# Side-chain swaps in a minibinder against ribosomal protein bS18

The target was small ribosomal subunit protein bS18 from Alphaproteobacteria.

Target sequence: MSETTEINPAARRTAVGARRPFYRRRKSCPFSGPNAPKIDYKDVRLLSRFLSERGKIVPSRITAVSAKKQRELAQAIKRARFMALLPYIVG

Starting binder sequence: SDEEERMLDKAMDLFEYLIEKGKSREAREARRRAIELLRKGLRKEAIRVQLEDLIEIAEELLNQ

In silico complex, binder last:
């Protein structure tokens, strides 16, 4: 004997236009490959590309940085902060 | 270089421990000297000497 379930009311459809393009995340690690830049704590411009406005490290899901390179990047940023080449987290 | 980075990592760990032990003035002064040398564009060898000084100061304080 099966149990009867009440069904939701009919949904109203409103589909008028095409979807807007979404910004796509990077698909491959920028630090992998033969021409990839070296992760160097003294290379402030490179490291800054991976920091948010508040100084937090951007998640690897967004940057496509591999888990191994993400650890190297985090350590390089820590070194740069110790040497006062990058600010500590603001806020 | 890998050696410079290893020394920097060690100095960072010792610096943190020195602050916990109340020896923060000495550690901060050595760190400031290393930063000054880097900002003046001195050779990598000069930065290494400052990191060695920081490490030596930290080790001496830990042995007190």
């Amino acid at each position: 004997m099966s149990e009867t379930t009440e069904i939701n009311p009919a949904a109203r459809r409103t589909a008028v236009g095409a979807r807007r393009p979404f910004y796509r995340r990077r698909k491959s690690c920028p630090f992998s490959g033969p021409n990839a830049p070296k992760i160097d704590y003294k290379d402030v411009r490179l490291l800054s590309r991976f920091l948010s406005e508040r100084g937090k490290i951007v998640p690897s899901r967004i940057t496509a940085v591999s888990a191994k390179k993400q650890r190297e990047l985090a350590q390089a940023i820590k070194r740069a902060r110790f040497m006062a080449l990058l600010p500590y987290i603001v806020g | 270089s890998d050696e410079e980075e290893r020394m920097l990592d060690k100095a960072m760990d010792l610096f943190e421990y020195l602050i916990e032990k109340g020896k923060s003035r000495e550690a901060r002064e050595a760190r400031r000297r290393a930063i000054e040398l880097l900002r003046k564009g001195l050779r990598k060898e000069a930065i290494r000497v400052q990191l060695e000084d920081l490490i030596e100061i930290a080790e001496e304080l830990l042995n007190q």

All structures and effects on binding were computed rather than measured, with each outcome reflecting how a predicted interface was judged.

## 1. Arg28Glu

The first swap reversed the charge of Arg28, a residue on binder helix 2 with no lasting target contact. It was predicted to diminish binding, so the starting design remained the incumbent, the best design so far. Glu28 also stayed clear of the target, but binder Ile35 lost its packing against target Ala84, suggesting an indirect effect on how helix 2 sat.

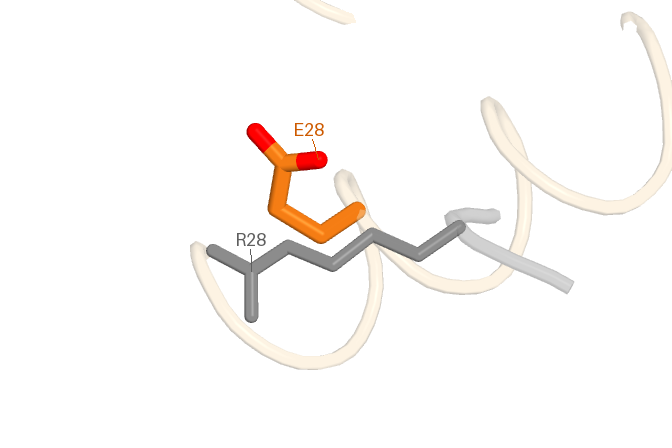
Arg28Glu is shown with the old side chain in gray and the new in orange; target residues, blue when drawn, are too distant to appear. The close-ups each come from a single predicted structure, whose polar contacts are dashed; the discussion ignores those that don't recur across predictions.

## 2. Glu5Asp, Arg39Lys and Ile47Ser

Binder Glu5, on helix 1, lay against target Tyr41 and formed a salt bridge with target Arg79. Binder Arg39 on helix 2 grazed target Ala84, while Ile47 on helix 3 had no consistent partner. Together, the swaps were predicted to diminish binding sharply. The variant could not be placed reliably on the target, leaving the cause unresolved.

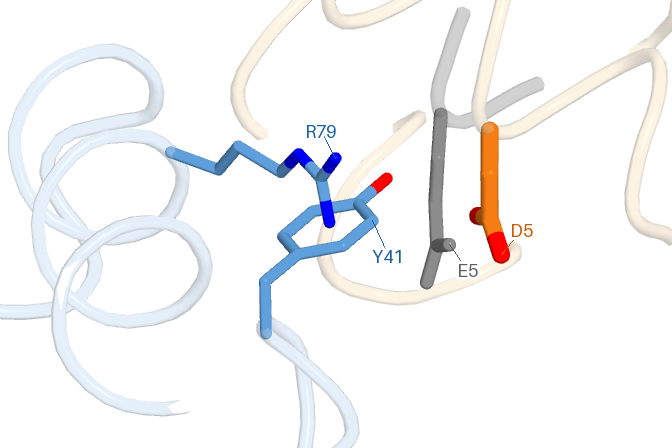
Glu5Asp is overlaid on the incumbent's pose beside target Tyr41 and Arg79.

## 3. Asp9His, Met12Phe and Ile35Trp

On binder helix 1, Asp9 hydrogen-bonded to target Gln75 and paired with Arg79, and Met12 rested on target Lys78, Arg79 and Phe82. Binder Ile35 covered target Met83 and Ala84. Predicted binding was greatly diminished, and no dependable pose emerged. Three bulky rings may have crowded the interface, although their effects could not be separated.

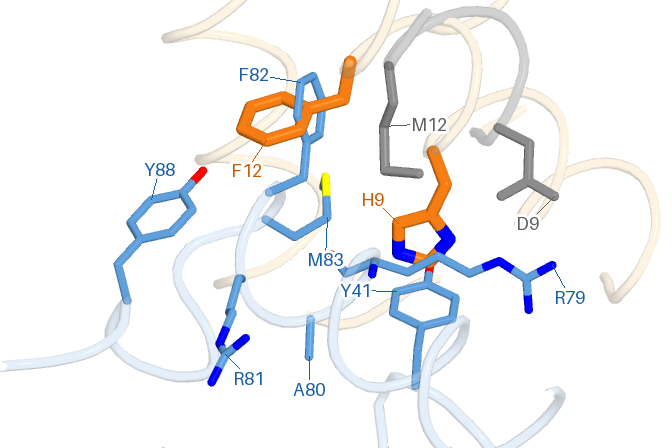
Met12Phe and Asp9His are superimposed on the incumbent's pose near target residues including Tyr41, Arg79, Phe82 and Met83.

## 4. Met12Gln

This variant changed only binder Met12, the neighbor of target Lys78, Arg79 and Phe82. The swap was predicted to diminish binding severely. Gln12 still met Lys78 and Phe82 but no longer packed against Arg79. Although similar in length to methionine, glutamine ends in a polar amide, probably a poor match for an aromatic ring and the hydrocarbon stems of two basic residues.

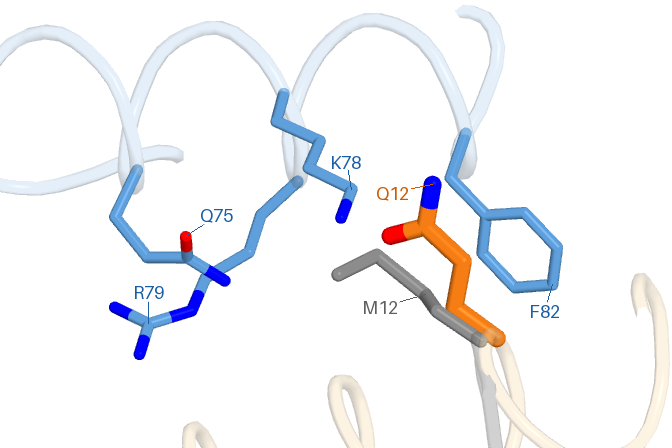
Met12Gln appears with target Gln75, Lys78, Arg79 and Phe82.

## 5. Glu4Trp, Phe15Leu and Leu54Asp

Binder Glu4, on helix 1, made a hydrogen bond to target Tyr41 and a salt bridge to Lys42. Binder Phe15 and Leu54, on helices 1 and 3, both touched target Phe82. The combination strongly diminished predicted binding and gave no trustworthy pose. Losing the Glu4 charge or putting a carboxylate beside Phe82 could each have contributed.

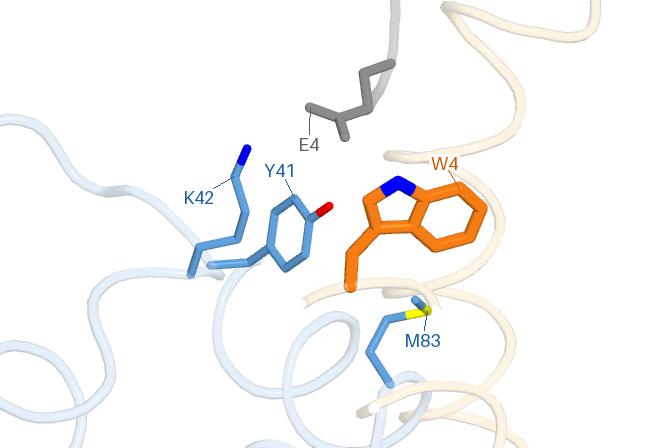
Glu4Trp is laid onto the incumbent's pose with target Tyr41, Lys42 and Met83.

## 6. Phe15Tyr

A hydroxyl was added to binder Phe15, whose ring leaned on target Phe82. This was predicted to boost binding, and the variant became the incumbent. Tyr15 kept the same packing and gained no new partner, so the contacts did not explain the gain. Tyrosine may have preserved the aromatic contact while offering a more polar edge to solvent.

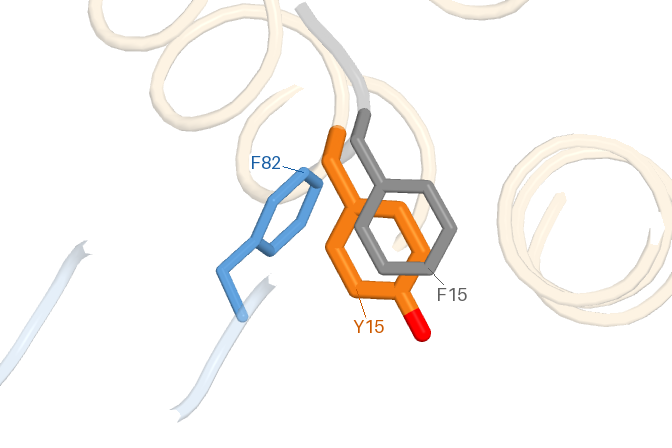
Phe15Tyr is shown next to target Phe82.

## 7. Leu62Ala

Leu62, near the end of binder helix 3, had no persistent contact with the target. Trimming it to alanine was predicted to diminish binding. Ala62 was equally uninvolved, so any cost may have arisen within the binder's own fold.

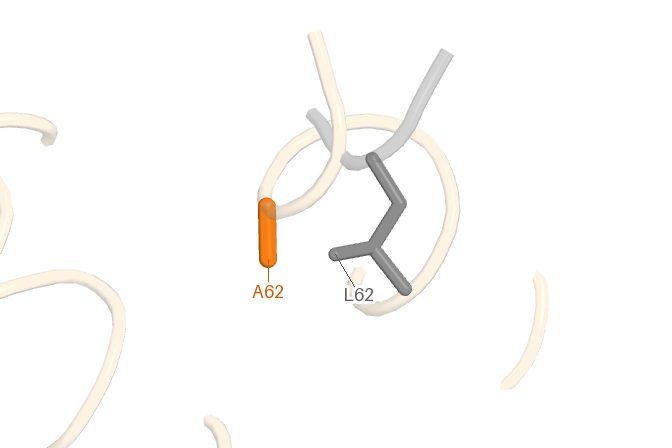
Leu62Ala is shown with the earlier binder laid onto the variant's pose and no target residue within drawing range.

## 8. Glu20Arg, Lys44Phe and Gln50Leu

Binder Glu20 on helix 1 and Lys44 on helix 3 lacked regular target partners, whereas Gln50 on helix 3 abutted target Phe82. The set was predicted to boost binding, and all three swaps were carried forward. Leu50 retained the Phe82 contact, while Arg20 and Phe44 formed no lasting ones. A nonpolar leucine plausibly suited the ring better than an amide did, but that swap was never tested alone.

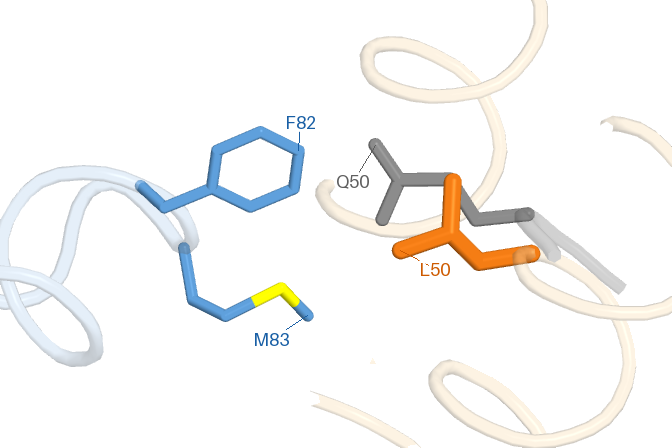
Gln50Leu is drawn with target Phe82 and Met83.

## 9. Glu5Gln

This swap neutralized binder Glu5, which paired with target Arg79 but also sat near the like charge of target Asp40. Binding was predicted to diminish. Gln5 still packed against target Tyr41 and Arg79, without the salt bridge. The attraction to Arg79 apparently outweighed any repulsion from Asp40.

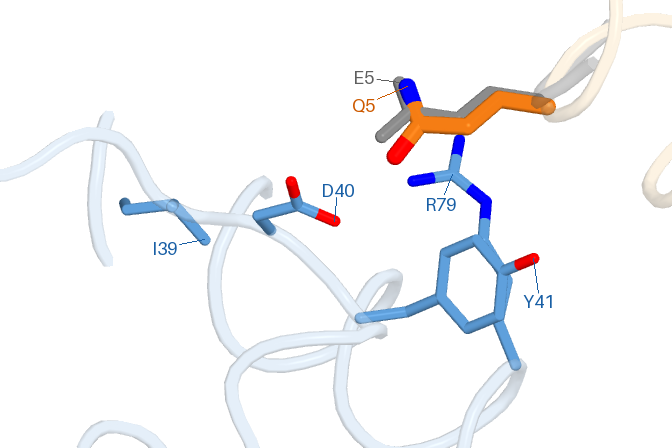
Glu5Gln appears among target Ile39, Asp40, Tyr41 and Arg79.

## 10. Leu38Ala and Arg43Met

Binder Leu38, on helix 2, contacted target Met83 and Leu85. Binder Arg43, on helix 3, pressed against target Lys42, bringing two positive charges together. The pair of swaps boosted predicted binding and entered the incumbent.

Ala38 only brushed Met83, but Met43 packed against Lys42, Met83 and Leu85, and binder Glu4 regained its salt bridge to Lys42. Methionine probably relieved the repulsion while taking over the nonpolar contacts of Leu38, so the swaps may have worked together.

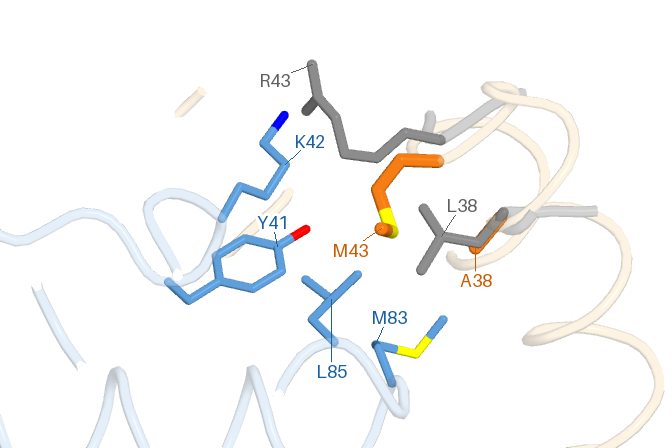
Arg43Met and Leu38Ala are shown with target Tyr41, Lys42, Met83 and Leu85.

## 11. Glu4Met and Ile47Glu

In the incumbent, binder Glu4 made polar bonds to target Tyr41 and Lys42, and binder Ile47 skimmed target Tyr41 and Met83. The variant was predicted to diminish binding. Glu47 gained a hydrogen bond and packing with Tyr41, but Met4 held no stable contact. Binder Met43 shifted from target Met83 and Leu85 to Tyr41, and binder Leu8 lost target Phe82. The new contacts seemingly did not repay these losses.

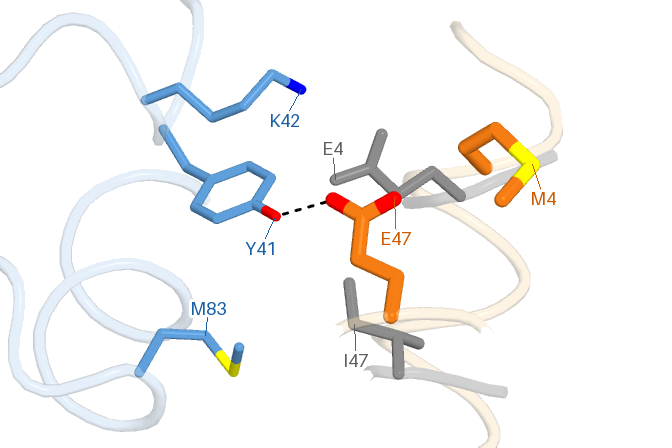
Ile47Glu and Glu4Met are drawn near target Tyr41, Lys42 and Met83.

## 12. Glu5Asp and Asp9Gln

Binder Glu5 and Asp9 each formed a salt bridge with target Arg79. Shortening one and neutralizing the other was predicted to diminish binding. Asp5 scarcely reached target Tyr41 and Arg79, while Gln9 hydrogen-bonded to target Gln75 and Arg79. Neutral hydrogen bonds were probably an incomplete substitute for the charge pairs.

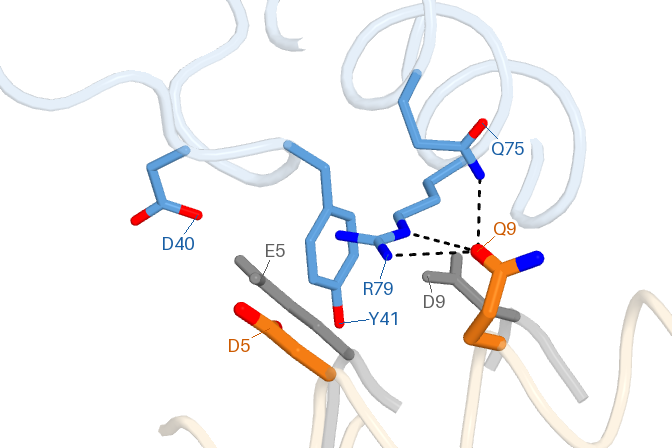
Glu5Asp and Asp9Gln appear with target Asp40, Tyr41, Gln75 and Arg79.

## 13. Asp9Thr, Met12Asp and Ile47Leu

Binder Asp9 engaged target Gln75 and Arg79, binder Met12 spanned target Lys78, Arg79 and Phe82, and binder Ile47 lightly touched target Tyr41 and Met83. These swaps greatly diminished predicted binding. Thr9 hydrogen-bonded to Arg79 without a salt bridge, Leu47 settled against Met83, and Asp12 traded the methionine's packing for a salt bridge to Lys78. Taken with Met12Gln, this suggested that position 12 needed nonpolar bulk, although the other swaps may have shared the cost.

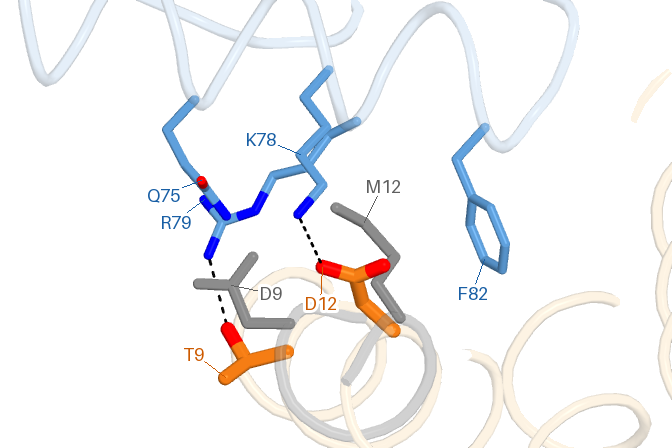
Met12Asp and Asp9Thr are shown beside target Gln75, Lys78, Arg79 and Phe82.

## 14. Arg31Met and Ala34Trp

On binder helix 2, Arg31 hydrogen-bonded to the backbone of target Arg81 and Phe82 and lay against Phe82, while Ala34 just reached target Met83. Binding was predicted to diminish steeply. Met31 kept the packing but could not supply the hydrogen bonds. Trp34 and binder Ile47 now contacted Met83, whereas binder Ile35 and Met43 lost it, and Ile35 also left target Ala84. Both the missing backbone bonds and crowding by tryptophan were plausible causes.

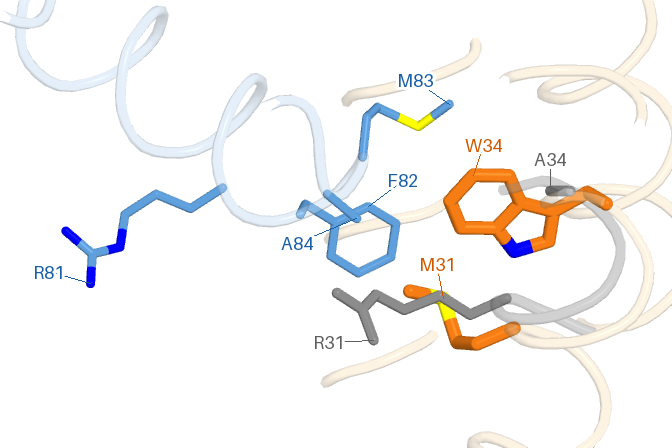
Arg31Met and Ala34Trp are drawn with target Arg81, Phe82, Met83 and Ala84.

## 15. Ala34Gly, Glu56Arg and Glu60Lys

Binder Ala34 had marginal contact with target Met83, and Glu56 and Glu60 on binder helix 3 lay outside the interface. Predicted binding was essentially unchanged, and the incumbent was kept. Gly34 still grazed Met83, and Arg56 and Lys60 found no target partner. Binder Leu50 lost its packing against target Phe82, with no evident net cost.

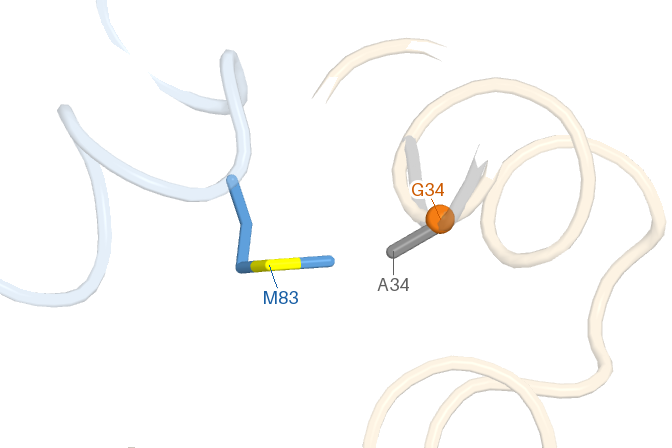
Ala34Gly is shown near target Met83.

## 16. Leu37Ile

Leu37, on binder helix 2, made no sustained target contact. Exchanging it for its isomer left predicted binding about level, and the swap was not retained. Ile37 also stayed off the interface and presumably filled a similar role in the fold.

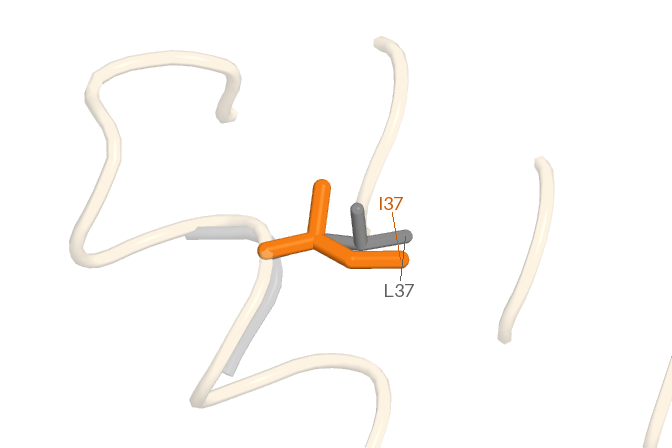
Leu37Ile appears with no target residue near enough to draw.

## 17. Glu5Asp, Leu8Glu and Ile35Val

Binder Leu8, on helix 1, nestled among target Tyr41, Arg79, Phe82 and Met83. Binder Glu5 paired with Arg79, and binder Ile35 rested on target Met83 and Ala84. The three swaps were predicted to diminish binding drastically, and the pose became uncertain. Burying a charge in the largely nonpolar site of Leu8 was a likely contributor, though shortening the other two side chains may also have mattered.

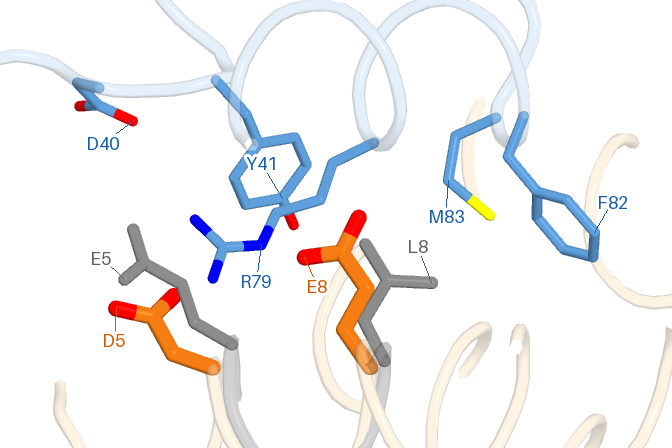
Leu8Glu and Glu5Asp are overlaid on the incumbent's pose with target Asp40, Tyr41, Arg79, Phe82 and Met83.

## 18. Lys23Arg

Lys23, on binder helix 2, had no regular partner on the target. Arginine made little difference to predicted binding, so the incumbent stood. Arg23 kept the positive charge and likewise stayed out of the interface, which probably explained the neutral result.

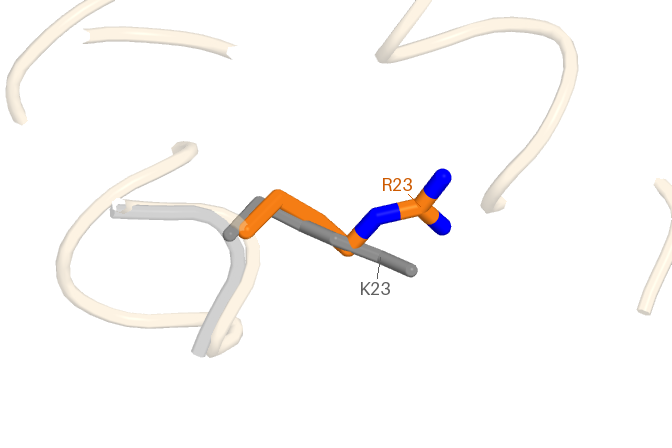
Lys23Arg is shown with no target residue in drawing range.

## The final design and what the predictions favored

The best design carried Phe15Tyr, Glu20Arg, Leu38Ala, Arg43Met, Lys44Phe and Gln50Leu. Together these were predicted to boost binding greatly over the start, and the interface was modelled with confidence.

Final binder sequence: SDEEERMLDKAMDLYEYLIRKGKSREAREARRRAIELARKGLMFEAIRVLLEDLIEIAEELLNQ

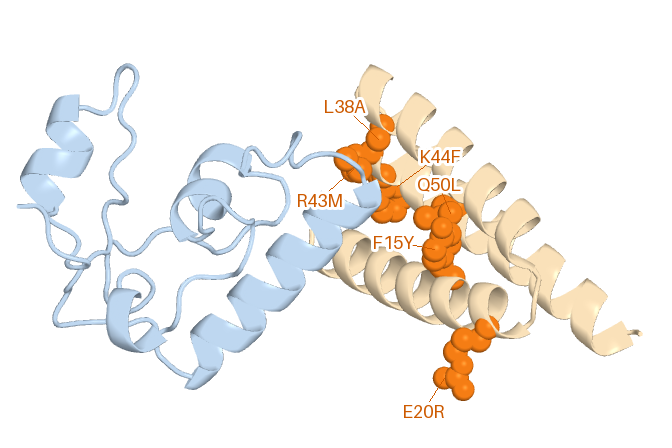
The final complex is shown with the target in pale blue, the binder in pale orange and side chains that differ from the start as orange spheres.

The predictions favored nonpolar cover around target Phe82 and Met83, supplied by binder Leu8, Met12, Tyr15, Ile35, Met43 and Leu50. Single swaps gave the clearest evidence, supporting methionine over glutamine at position 12 and tyrosine over phenylalanine at 15. Leucine at 50, and methionine at 43 beside a small residue at 38, were supported only in combinations.

Around this patch, the favored design met the target's positive charges with acids: binder Glu4 with target Lys42, binder Glu5 and Asp9 with target Arg79, and binder Glu16, which was never varied, with target Lys78. Position 5 appeared to need the charge of glutamate and probably its reach. Binder Arg31 added hydrogen bonds to the target backbone.

The predictions argued against polar or charged residues at binder position 12 and, less directly, at 8 and 54. Combined swaps also cautioned against tryptophan at 34 or 35, a positive charge beside target Lys42, and giving up Arg31 or the acidic partners of target Lys42 and Arg79.